Engineer: The surface in question is a patch of strands and loops on the VWFD domain of mouse zonadhesin, and the binder covering it is a nanobody.

The target sequence is: ERCTIFGDPYYLTFDGFTYHFLGRMNYYLIKTVDKLPRGIEPLIMEGRNKISPKGSSTLHEVTTIVYGYKIQLQEELVVLVNDEKVAVPYNPNEHLRVMLRAQRLLLVTDFEMVLDFDGKHSAVISLPTTYRGLTRGLCGNYDRDQSNELMLPSGVLTSNVHVFGNSWEVKAQHAF

The starting nanobody is: EVQLVESGGGLVQAGGSLRLSCVASGIDVEEHFLAWYRQPPGNERDWVATIFEENTRYADSVKGRFTVSRDNAKNTLYLQMNSLEPEDTATYYCWDVQGSIWGQGTLVTVSS

Computed backbone of the complex, before any changes:
Amino acid sequence: ERCTIFGDPYYLTFDGFTYHFLGRMNYYLIKTVDKLPRGIEPLIMEGRNKISPKGSSTLHEVTTIVYGYKIQLQEELVVLVNDEKVAVPYNPNEHLRVMLRAQRLLLVTDFEMVLDFDGKHSAVISLPTTYRGLTRGLCGNYDRDQSNELMLPSGVLTSNVHVFGNSWEVKAQHAF
Amino acid sequence: EVQLVESGGGLVQAGGSLRLSCVASGIDVEEHFLAWYRQPPGNERDWVATIFEENTRYADSVKGRFTVSRDNAKNTLYLQMNSLEPEDTATYYCWDVQGSIWGQGTLVTVSS
């Protein structure tokens, strides 16, 4: 299944639900549940939005935390790994790789996760069905039920897209 | 401010064991995606092990010999290293993946 982020920005969840959320901050797109079945990789993906020159909000960066790596796919097709700019293709091990194809960045893992980012404002995230019911965040809970997509971190449902979206803001853990 | 301080490195003979510690301040180890990396002399840093929530993962080269764990009350991450080989010689770093914070490192030297 696929989660798509596009436009200003719209989110199309793993369950096929589409909504418009004008957030300007960093948000969890995907955060795996705390207790995972054996063999399922823990995964965090964050989407950082910013104000475009036209005054709308757009996706600027997708950060993936997987296998002990922090991989940032940024505007202008820039790639950071553990905060250092790297050349693409980047192949640190057998578990993940980053490549450039048709002016899009691809992060691919050995468990069939694919992140496709255009370096501008659009991303497509593919996850295998082994993650069904195991995700939270702006991409939804991946349970084939659109009626419960707007779920807060607490497990409470809302009909308010702004309440939902803001509840998934990545809070600064290093407040100074 | 966030700090990670590694300790427990030293000289050990092949086949021996060491336990590394990484004491954290400014973050809660139970809530963060944490990793051990190592840098062999003259080489790049290589991933060793990861812990997040109840999930642990290991590089193939250390699987079965190394164990990552944490003590939330002490806010400390551990790496238990058994059956050490000369190829394990490296400076070992703990890494808060989410916060982009590295420790200073602790040197492990495994003699043959």

How is each mutation judged?

Analyst: Against the parent sequence, meaning the best design so far. All structures and effects on binding here are computed, not measured. Numbering runs sequentially along each chain, without an antibody scheme.

Engineer: The first round is R57K, in the binder's CDR2. What happens?

Analyst: Predicted affinity falls, although the positive charge is kept. Neither version has a reliable placement on the target, so contacts cannot explain it.

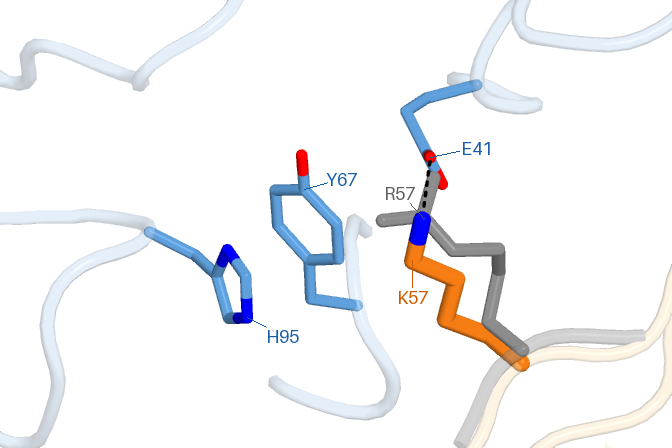
R57K, with the old side chain gray, the new one orange, and target residues E41, Y67 and H95 blue. In every panel, a dashed line is a polar contact in that particular model; the discussion ignores those that don't recur across predictions.

Engineer: What about R57D together with D96S in CDR3?

Analyst: The pair underperforms in silico. One mutation reverses a charge and the other removes one, but their effects cannot be separated, and the binding geometry stays uncertain.

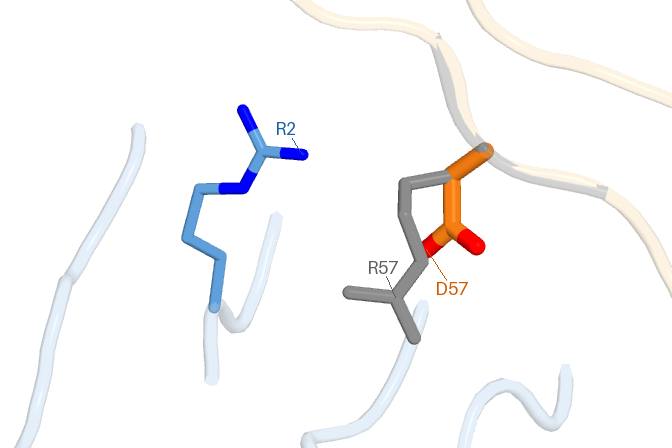
R57D near target R2, with the old binder laid onto the new pose.

Engineer: And F33W in CDR1 with S100K in CDR3?

Analyst: That variant is predicted to bind worse. It brings a larger ring and an extra positive charge, with no dependable pose to show whether either meets the target.

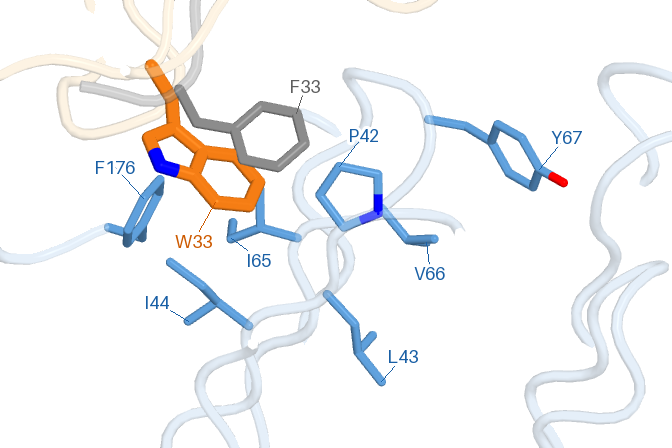
F33W, with target residues including P42, I44, I65 and Y67.

Engineer: How does I27L in CDR1 fare?

Analyst: Predicted affinity is essentially unchanged. The swap only moves a branch on a hydrophobic side chain, and the placement remains unresolved. The parent sequence keeps I27.

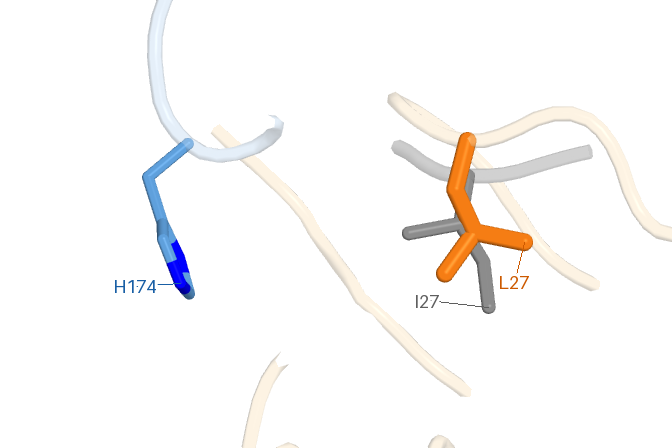
I27L, shown with target H174.

Engineer: What does V97F do in CDR3?

Analyst: It is computed to be unfavorable. A compact side chain becomes a bulky ring, which may be harder to accommodate, though there are no trustworthy contacts to confirm that.

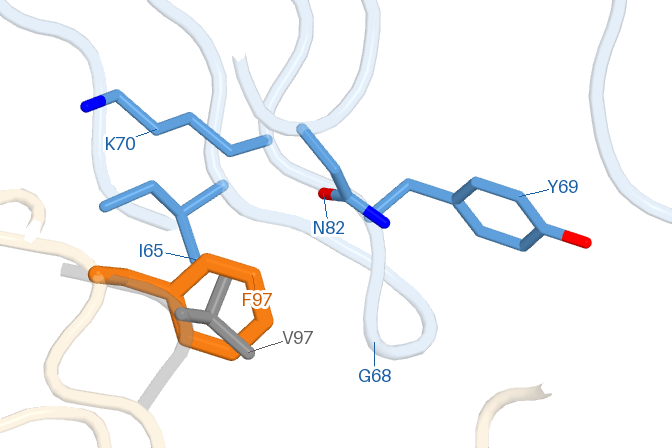
V97F, with target I65, G68, Y69, K70 and N82.

Engineer: Suppose CDR1 takes both H32S and F33W.

Analyst: Predicted affinity decreases. One side chain shrinks while its neighbor grows, and the pose is too uncertain to blame either. The starting design is still the parent sequence.

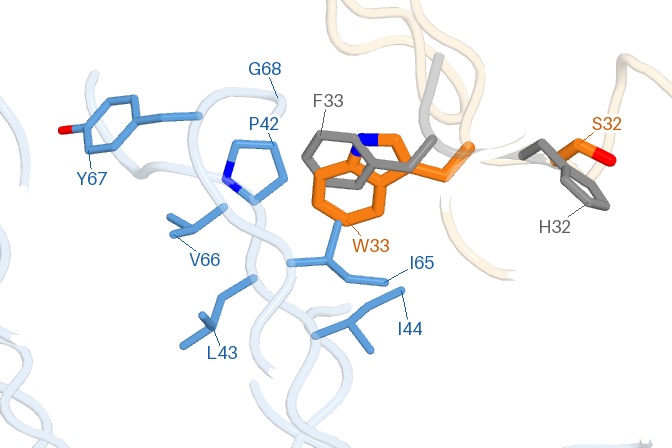
H32S and F33W, with target residues including P42, I44, I65 and G68.

Engineer: What comes of V97T?

Analyst: It is predicted to bind better and becomes the parent sequence. Where the valine design had no settled placement, binder T97 rests against target I65, G68, Y69 and K70 and hydrogen bonds to the G68 backbone. Threonine has nearly valine's shape but carries a hydroxyl, so that bond may help locate the loop in this background.

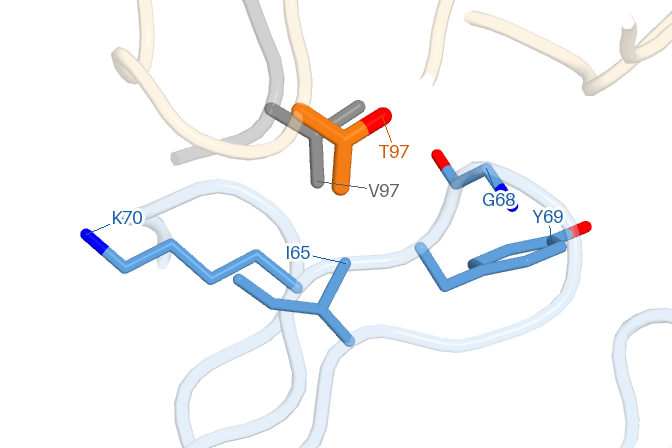
V97T, with target I65, G68, Y69 and K70.

Engineer: With T97 in place, how does F33W do alone?

Analyst: Predicted affinity falls sharply. Binder F33 lies against target P42, I65 and V66, a nonpolar patch that suits a phenyl ring. With tryptophan, the nanobody loses its defined placement, which suggests the larger ring does not fit. F33 stays.

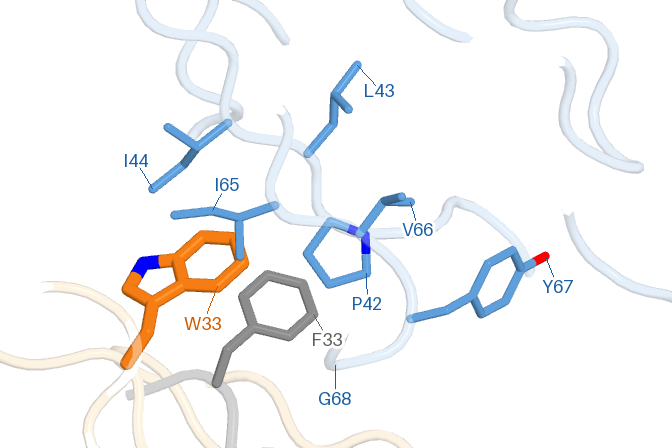
F33W, with target residues including P42, I65 and V66.

Engineer: The next round pairs N55D in CDR2 with T97G. What is the result?

Analyst: It is predicted to bind far worse, so both are dropped. In the parent sequence, binder N55 touches target P42, while T97 sits against target I65 and G68 through K70. The variant cannot be placed reliably. Glycine removes the side chain and its hydrogen bond, and aspartate could bring negative charge near target E41. Either might be responsible.

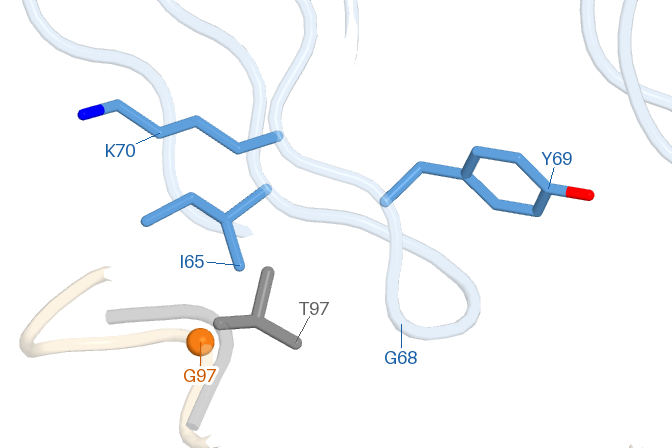
T97G laid onto the earlier design's pose, with target I65, G68, Y69 and K70.

Engineer: And N55Y combined with R57K?

Analyst: Predicted affinity rises greatly, and both mutations enter the parent sequence. Binder Y55 keeps the contact with target P42 and also lies against target E41, hydrogen bonding to it. Binder K57 does what arginine did, forming a salt bridge with E41 and touching target Y67.

Tyrosine offers both a broad ring and a hydrogen bond donor, a plausible match for a proline beside a glutamate. The new contacts point toward Y55, and R57K alone was unfavorable in the starting design, but no variant isolates N55Y, so the credit belongs to the pair.

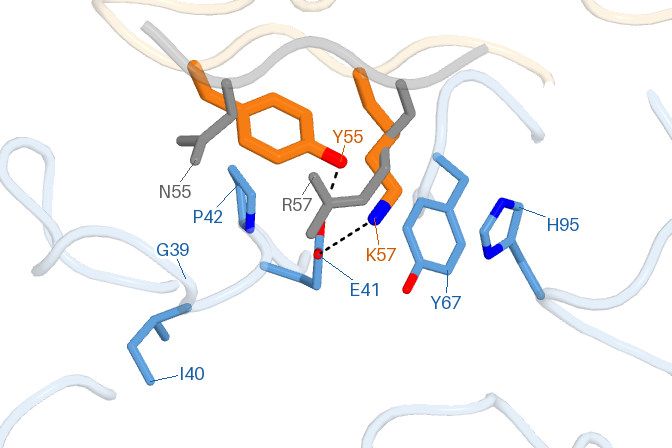
N55Y and R57K, with target residues including E41, P42 and Y67.

Engineer: What if T97V now restores the original valine?

Analyst: It outperforms the parent sequence in silico and is carried forward. Here binder T97 contacts target I65, G68 and K70. Valine gives up the hydrogen bond to the G68 backbone, but keeps those neighbors and adds target Y69. Meanwhile, binder F33 trades its contact with target G68 for one with target I44.

The earlier preference is thus reversed. Perhaps, once the altered CDR2 helps hold the nanobody in place, nonpolar fit is worth more than the hydroxyl's bond.

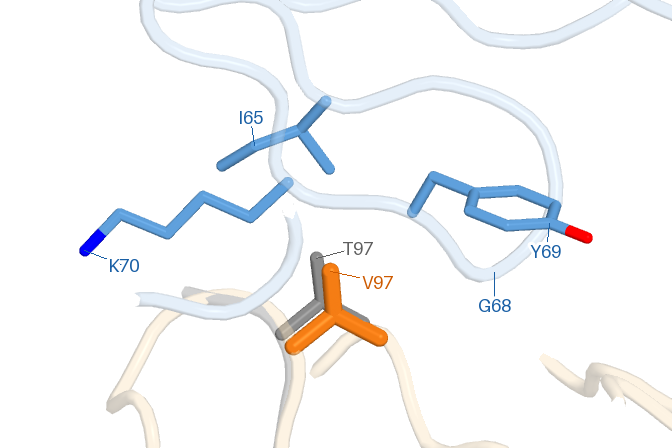
T97V, with target I65, G68, Y69 and K70.

Engineer: How about F33Y along with V97T?

Analyst: Together they are computed to be strongly unfavorable, and neither is kept. Binder F33 contacts target P42, I44 and I65. Tyrosine keeps I65 but leaves the others for target V66 and G68, and hydrogen bonds to the target's Y67 backbone. Binder T97 retains only G68, and binder Q98 loses target I65.

Threonine alone is already the poorer choice in this background, but the larger drop suggests that tyrosine adds a cost. The new hydrogen bond apparently does not repay the lost packing.

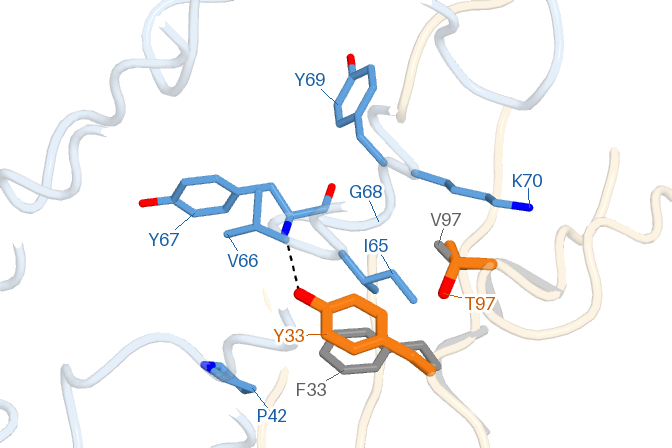
F33Y and V97T, with target P42 and I65 through K70.

Engineer: What does F52M do in CDR2?

Analyst: Predicted affinity decreases, so F52 remains. Its ring leans on target P42, whereas methionine finds no lasting contact. Binder Q98 gains a contact with target I44, evidently too little to compensate. A flat, rigid ring probably covers the proline better than a flexible chain does.

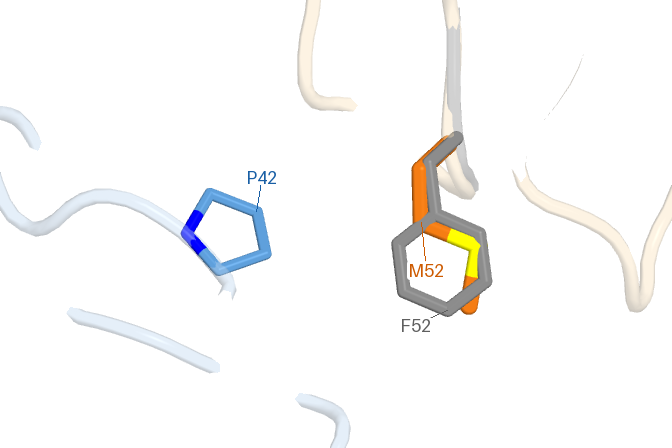
F52M, shown with target P42.

Engineer: And G99N, in CDR3?

Analyst: That underperforms in silico and is set aside. Binder G99 only grazes target Q173, and asparagine makes fuller contact with it. Elsewhere, however, binder W95 loses its hydrogen bond to target N82, and binder W102 loses its contact with the same residue. Glycine may permit a loop shape that keeps both tryptophans in position.

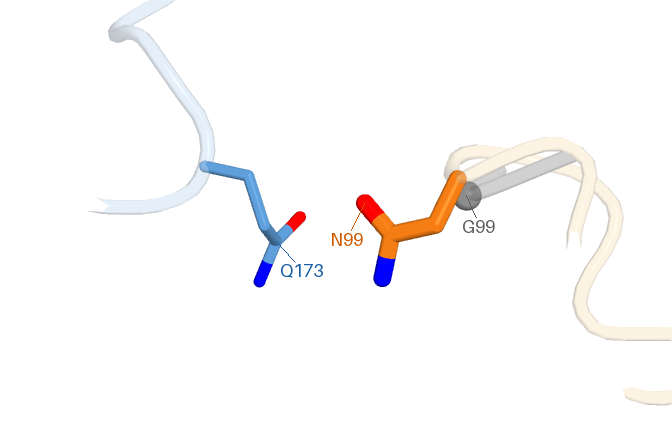
G99N, shown with target Q173.

Engineer: How does G26L in CDR1 turn out?

Analyst: It is predicted to bind about as well as the parent sequence, which stays as it is. Neither glycine nor leucine engages the target consistently, so the added hydrophobic surface seems to have no partner.

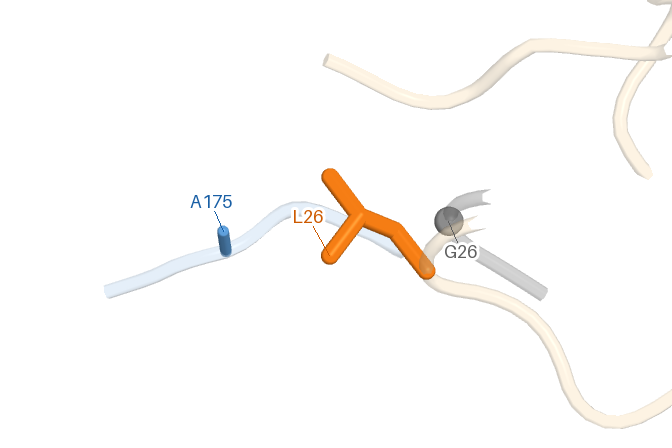
G26L, shown with target A175.

Engineer: What happens with V97M?

Analyst: Predicted affinity falls steeply, and valine is retained. Binder V97 nestles against target I65, G68, Y69 and K70, while the methionine variant has no well-defined pose. Taken with the phenylalanine result, this suggests a site suited to a short, branched side chain, where being hydrophobic is not enough.

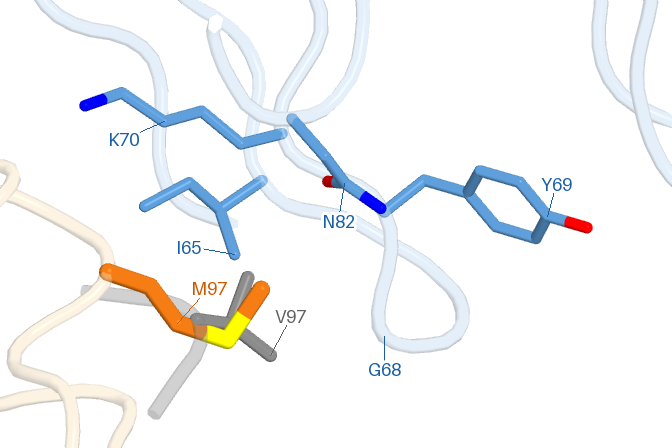
V97M, with target I65, G68, Y69, K70 and N82.

Engineer: Where does that leave the design?

Analyst: The best overall carries N55Y and R57K, with position 97 back at valine, and is predicted to bind far better than the start, with a confidently modelled interface. Its sequence is: EVQLVESGGGLVQAGGSLRLSCVASGIDVEEHFLAWYRQPPGNERDWVATIFEEYTKYADSVKGRFTVSRDNAKNTLYLQMNSLEPEDTATYYCWDVQGSIWGQGTLVTVSS

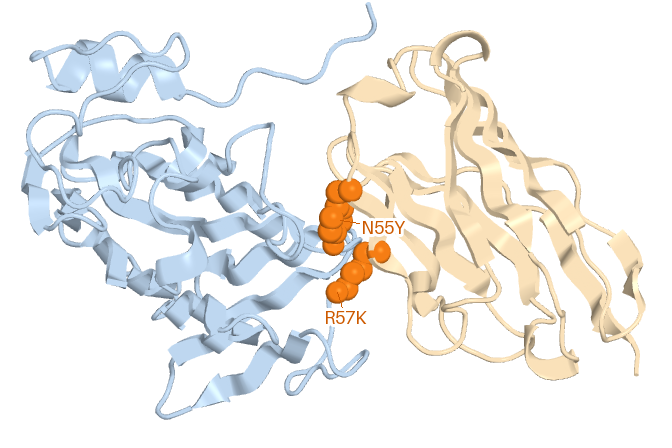
The whole final complex, with the target pale blue, the binder pale orange, and the changed side chains Y55 and K57 as orange spheres.

Engineer: So what does this target want from a binder?

Analyst: The predictions favor closely sized nonpolar side chains around target I65. Binder position 33 does best as phenylalanine, covering target P42, I44 and I65. Position 97 suits a short, branched residue against target I65 and G68 through K70: valine with the final CDR2, threonine with the original one. At target E41 and P42, they favor aromatic rings at binder positions 52 and 55, with Y55 hydrogen bonding to E41 and a positive residue at 57 pairing with its charge.

Other modelled contacts come from positions never varied alone. Binder W47 and T50 meet target Y67, binder Y37, W95 and W102 gather around target N82, and binder S100 hydrogen bonds to target K70 and D83. Binder E53 and D60 sit near like charges, target D34 and E94 respectively, and whether relieving that would help is untested.

The predictions argue against larger rings at binder position 33, long or bulky residues at 97, trading the ring at 52 for methionine, and replacing G99 with asparagine. They favor a new contact mainly when the surrounding packing survives it.